The target is the HigA2-like helix-turn-helix domain-containing protein from Pseudomonas.

Target sequence: MTESNQAFSSIWDALEDSPAEAENMRIRTSLMTAIRDFIEVRQLSQADAAQLFNVTQPRISELQRGKIDLFSVDRLINMLAQGGMHVEVSVKTAA

Starting minibinder: MSKEFKELQKKLDKEEMAYARSLAAFAQDKFKKNRGNLSPSELKKLEKEVIEDFIKENGREPSEALRELLEAIVEFLR

This is the structural model for those sequences.
């Protein structure tokens, strides 16, 4: 493993202007993945998922296609709660 | 490498950058689901789908810079 690979262990570090923005995108990606996993495991149609998560069907389509810019952390947490999921957060220092 | 991404991003408008982020997000989801294994053909399929979605939603072709950034994302996710 080279030092350049560790510096780019996540695509978000390469794409975003700051560590803060990259961290936000990693969190959004994780939350979106949890919603997509829930839909897949429960075999929900887009219509059923929209009803469950209390959003429109186009919103589910956008989530399924990875439209991360359209989803805030707040909205994703609200969707997860509507789906009966609990979000836990742990924070540790980088040092 | 991050300079390369930043130089390409300077040439993108806001709509184009959104699709670059979409590729990264969707690819990372597939990467996790495939136990850290995402084939070059699957990555290229995702890239093609993002481009098709861009054209459908925006009614225009992606710029050369967007195409280059999407390729750079594909290469770094291999």
């Amino acid at each position: 493993m080279t030092e350049s690979n560790q510096a780019f262990s996540s695509i978000w570090d390469a794409l975003e202007d700051s560590p803060a923005e990259a961290e936000n995108m990693r969190i959004r990606t994780s939350l979106m993945t949890a919603i997509r996993d829930f839909i897949e495991v429960r075999q929900l149609s887009q219509a059923d998922a929209a009803q469950l998560f209390n959003v429109t069907q186009p919103r589910i389509s956008e989530l399924q296609r990875g439209k991360i810019d359209l989803f805030s952390v707040d909205r994703l947490i609200n969707m997860l709660a509507q789906g009966g999921m609990h979000v836990e957060v742990s924070v540790k220092t980088a040092a | 490498m991050s300079k390369e991404f930043k130089e390409l991003q300077k040439k993108l408008d806001k709509e184009e950058m959104a699709y670059a982020r979409s590729l990264a997000a969707f690819a990372q989801d597939k990467f996790k689901k495939n136990r850290g294994n995402l084939s070059p053909s699957e990555l290229k399929k995702l890239e093609k789908e993002v481009i098709e979605d861009f054209i459908k939603e925006n009614g225009r072709e992606p710029s050369e810079a967007l195409r280059e950034l999407l390729e750079a994302i594909v290469e770094f996710l291999r």

All structures and binding effects described here are predicted by computation, not measured.

## Candidate 1

Q: What does F76->H do in the binder's helix 4?

A: Computed binding holds level. Phenylalanine rests against target I11; histidine keeps that contact and adds hydrogen bonds to target S10 and the backbone of A7 and I11. These may only repay the cost of taking polar groups out of water. The starting sequence remains the working design.

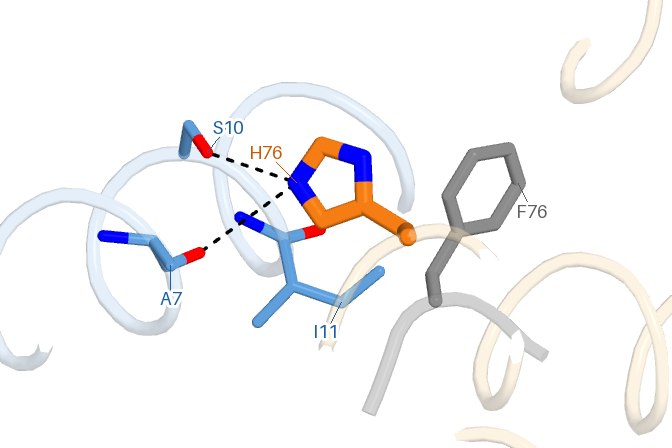
F76->H beside target A7, S10 and I11, with the old side chain gray, the new one orange and target residues blue. Only one of the repeated predictions is pictured each time, with dashes for its possible hydrogen bonds; some don't hold up in repeat predictions, and the text doesn't count them.

## Candidate 2

Q: How do Y19->F in helix 2 and L69->A in helix 4 fare?

A: Computed binding goes down, so neither is kept. Phenylalanine still lies against target K67 but lacks tyrosine's hydrogen-bonding hydroxyl. Alanine gives up leucine's faint contact with target L15, and binder F5 loses target I11 and A14. Either substitution could be responsible.

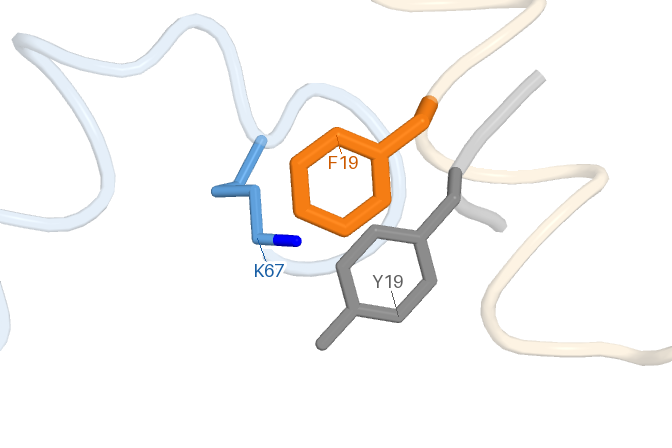
Y19->F beside target K67.

## Candidate 3

Q: What follows from S2->L near the N-terminus and K33->W in helix 2?

A: The pair sends computed binding down and is dropped. Leucine gains a contact with target A14. Tryptophan merely leans on target D37, whereas lysine forms salt bridges with D37 and E40. Losing a positive charge beside these acids is the likelier cost.

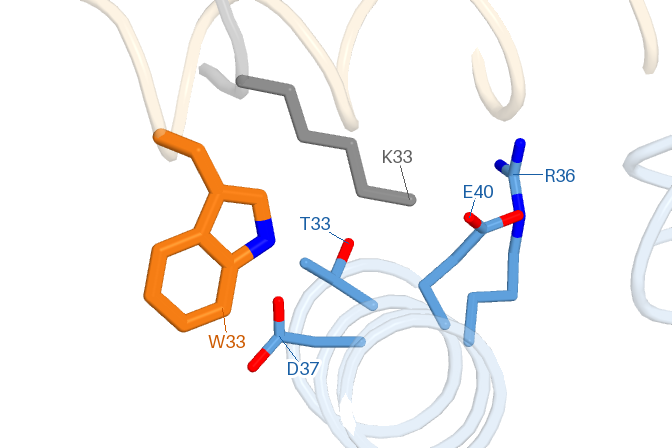
K33->W with target T33, R36, D37 and E40.

## Candidate 4

Q: What about S22->P and K32->H, both in helix 2?

A: Computed binding is essentially unchanged, and the working design stays. Proline replaces serine's hydrogen bond to the target G66 backbone with simple packing, while histidine loses lysine's contact with target T33. Neither original contact seems essential.

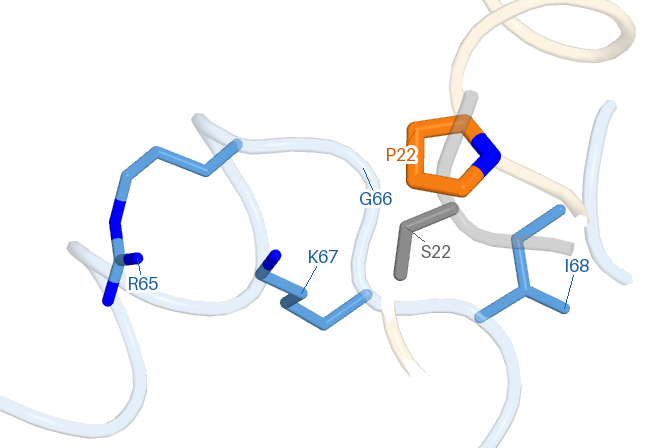
S22->P with target R65, G66, K67 and I68.

## Candidate 5

Q: What happens with R21->H and S22->E in helix 2?

A: Computed binding stays about level, so both are set aside. Arginine lies against target W12 and M25 and forms salt bridges with E16 and D69. Histidine keeps these partners, reaching the acids through hydrogen bonds. Glutamate trades serine's bond to target G66 for a salt bridge with K67. The new polar contacts plausibly substitute for the old.

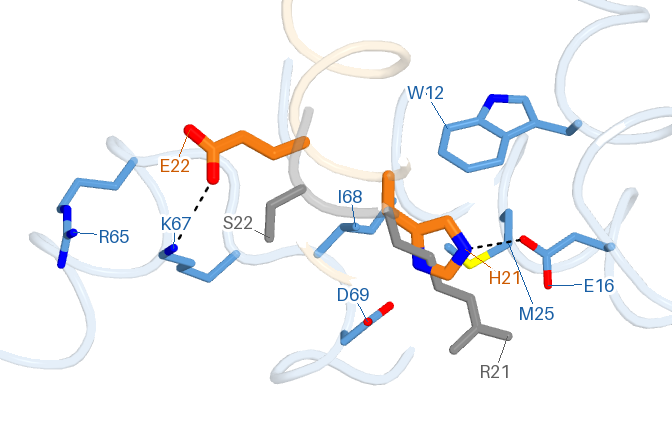
R21->H and S22->E with target W12, E16, M25, K67 and D69.

## Candidate 6

Q: And Y19->Q with R21->M in the same helix?

A: Computed binding goes down sharply; neither is retained. Glutamine preserves the hydrogen bond to target K67 but loses the ring's packing. Methionine touches target W12, M25 and I68 yet cannot pair with E16 or D69. Leaving those acids unpartnered may be costly, though the position 19 change could contribute.

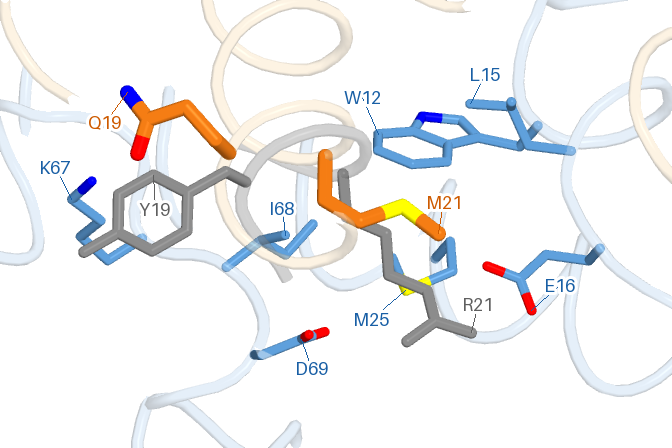
R21->M and Y19->Q with target W12, E16, M25, K67 and D69.

## Candidate 7

Q: What does Q28->Y do in helix 2?

A: Computed binding goes up, and Y28 enters the working design. Glutamine hydrogen-bonds to target W12 and touches T29. Tyrosine gives up that bond but spreads across target F8, T29 and T33, while binder L77 gains contact with target A7. A broad ring apparently suits this partly nonpolar helical surface.

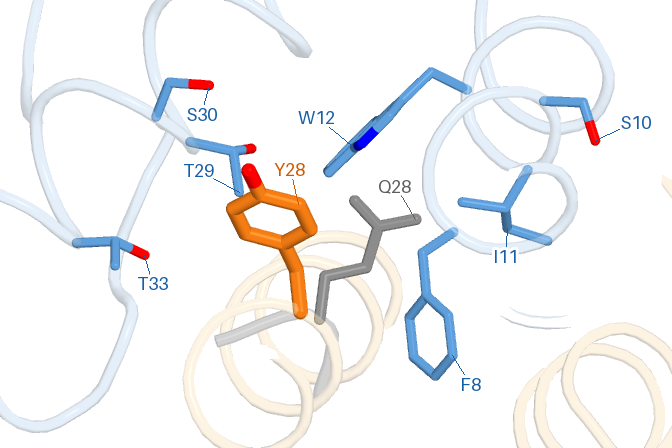
Q28->Y with target F8, W12, T29 and T33.

## Candidate 8

Q: How do S2->Y in the N-terminal loop and D29->E in helix 2 fare?

A: Up goes computed binding, and both are carried forward. Tyrosine settles against target D13 and A14, where serine makes no lasting contact. The longer glutamate keeps the salt bridge to target R36 and touches T33 instead of hydrogen-bonding to it. Binder K6 and Q9 also gain bonds to the target A14 backbone. Added N-terminal contact may help, but the two effects cannot be separated.

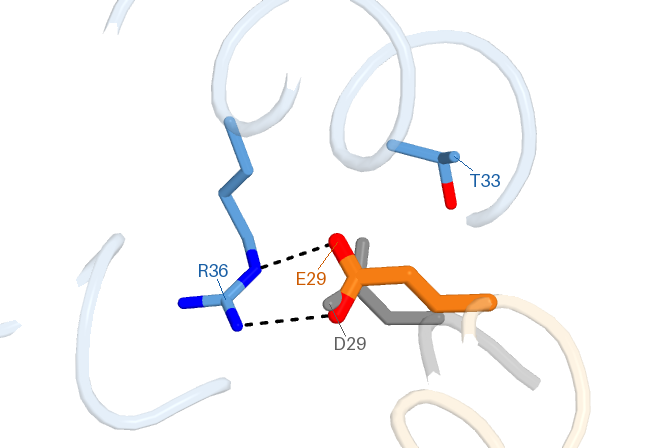
D29->E with target T33 and R36.

## Candidate 9

Q: What comes of R21->I in helix 2 with L77->I in helix 4?

A: Computed binding goes down steeply, and the pair is discarded. I21 retains target W12 and M25 but loses arginine's salt bridges to E16 and D69. I77, branched closer to the backbone than leucine, keeps target F8 but loses A7 and I11. Both the missing charge and the altered fit may matter.

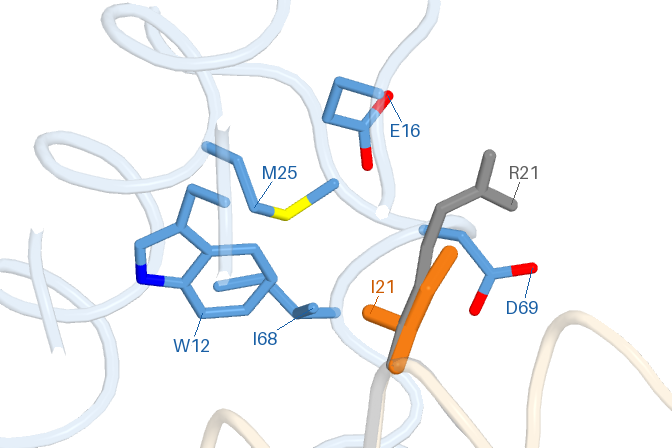
R21->I with target W12, E16, M25, I68 and D69.

## Candidate 10

Q: What about A27->I in helix 2 and L77->E in helix 4?

A: Computed binding goes down, leaving the working design as it is. The bulkier isoleucine loses alanine's contact with target F8. Glutamate only grazes target I11, whereas leucine covers A7, F8 and I11. A charge probably suits this nonpolar patch poorly, though either substitution could hurt.

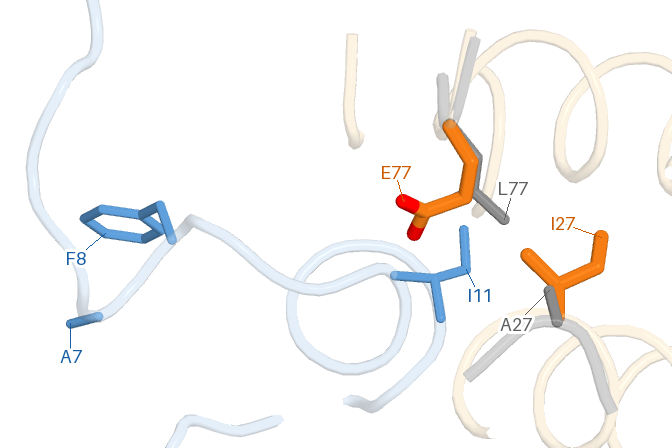
L77->E and A27->I with target A7, F8 and I11.

## Candidate 11

Q: What do A20->G in helix 2 and S39->N in the following loop do?

A: Computed binding hardly moves, and neither is adopted. Position 20 only brushes target L15 with either residue, and position 39 has no lasting target contact, so little changes at the interface.

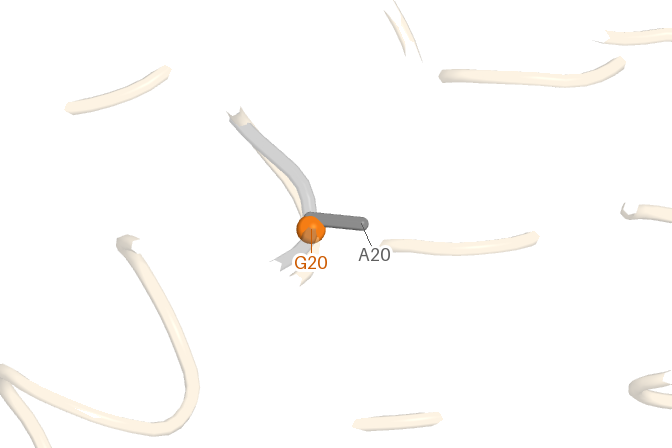
A20->G, with no target residue close enough to be drawn.

## Candidate 12

Q: How about F31->I in helix 2 and L38->A in the loop after it?

A: With these smaller side chains, computed binding goes down, and both are dropped. Phenylalanine spans target S4, N5 and F8; isoleucine reaches only F8. Alanine loses leucine's contact with that same ring. The target's N-terminal helix seems to favor fuller coverage.

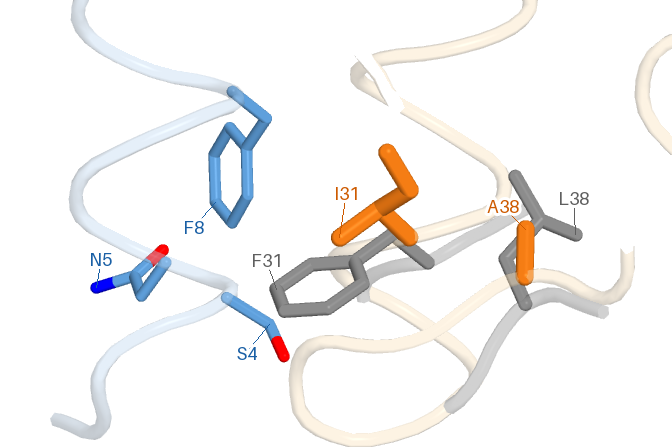
F31->I and L38->A with target S4, N5 and F8.

## Candidate 13

Q: What follows from K6->S in helix 1 and A18->F in helix 2?

A: Computed binding goes down a long way, so neither stays. Short serine loses lysine's hydrogen bonds to the backbone of target A14 and E16. Phenylalanine presses against target K67, D69 and L70, where alanine just skims D69. Lost bonds, crowding beside charged residues, or both could explain the fall.

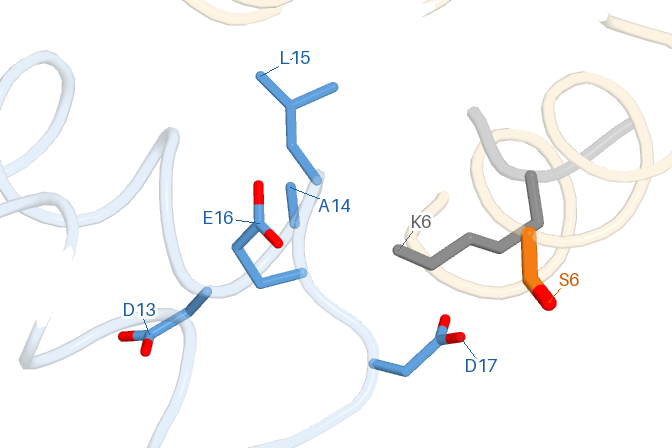
K6->S with target D13, A14, L15, E16 and D17.

## Candidate 14

Q: What does F76->H do in helix 4 of the current working design?

A: Again computed binding is about the same, and F76 stays. Both rings touch target A7, S10 and I11. Histidine adds hydrogen bonds to S10 and the A7 backbone without evident benefit, suggesting that either ring serves here.

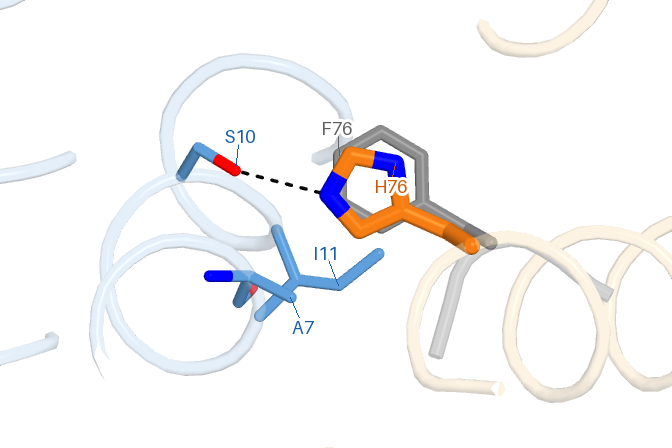
F76->H with target A7, S10 and I11.

## Candidate 15

Q: What happens with M1->S at the N-terminus and Q9->I in helix 1?

A: Computed binding goes up, and both join the working design. Neither residue at position 1 holds a target contact. Isoleucine gives up glutamine's hydrogen bonds to the backbone of target A14 and L15 but stays against L15, while binder K6 gains a bond to the target D13 backbone. A nonpolar neighbor may suit L15, although Q9->I is not tried alone.

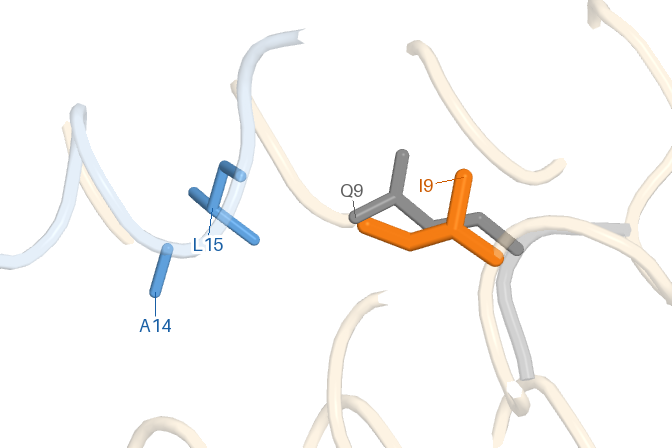
Q9->I with target A14 and L15.

## Candidate 16

Q: How do R21->T in helix 2 and E57->M in helix 3 fare?

A: They take computed binding down and are not kept. Threonine still touches target W12 and M25 but loses arginine's links to E16 and D69. Methionine makes only faint contact with target R65, which glutamate holds in a salt bridge. Lost charge pairing at either site could be the cause.

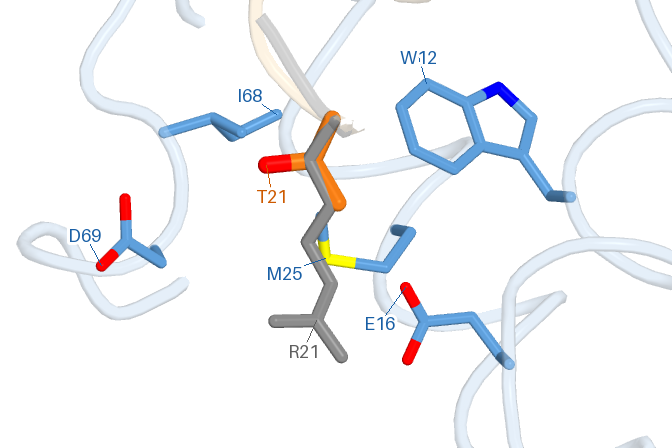
R21->T with target W12, E16, M25, I68 and D69.

## Candidate 17

Q: What does F5->Y do in helix 1?

A: Computed binding shows no real change, so F5 remains. Tyrosine keeps phenylalanine's contact with target A14 but loses I11, and its hydroxyl gains no target hydrogen bond. A new contact between binder L69 and target L15 may compensate.

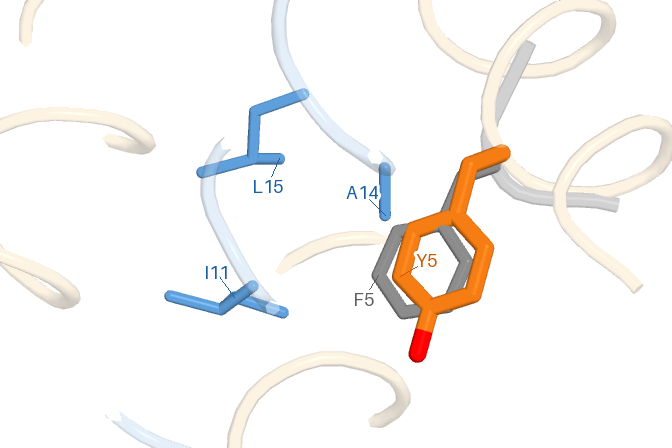
F5->Y with target I11, A14 and L15.

## The resulting design

The best design overall is candidate 15, carrying M1->S, S2->Y, Q9->I, Q28->Y and D29->E. Its computed binding is far above that of the start, and its interface is predicted with confidence.

Final sequence: SYKEFKELIKKLDKEEMAYARSLAAFAYEKFKKNRGNLSPSELKKLEKEVIEDFIKENGREPSEALRELLEAIVEFLR

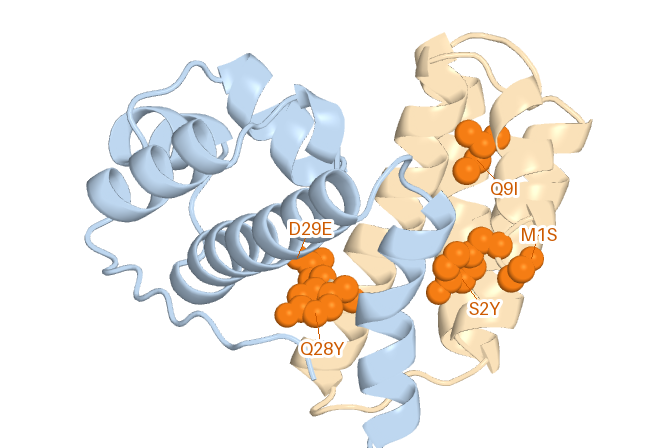
The whole final complex, with the target pale blue, the binder pale orange and side chains that differ from the start as orange spheres.

## What this target wants

The predictions favor broad nonpolar coverage of the target's N-terminal helix. Binder Y28, F31, L38 and L77 surround target F8; F5, I73 and F76 cover target I11; I9 meets target L15; and Y2 rests on target D13 and A14. Only Y28 shows a benefit in isolation. Position 76 accepts either phenylalanine or histidine, and position 5 either phenylalanine or tyrosine.

Around this patch, the predictions favor matched polar partners. Binder position 21 suits a side chain that both lies against target W12 and M25 and bonds to E16 and D69, as arginine and histidine do. Binder K6 reaches the target backbone, Y19 bonds to target K67, and binder E29, K33 and E57 pair with target R36, E40 and R65, respectively.

Judging from paired substitutions, the predictions disfavor nonpolar or short residues at 21, shrinking 6, 31 or 38, bulk at 18 or 27, a charge at 77, and removing the charge at 33 or 57. Extra hydrogen bonds alone do not reliably raise computed binding.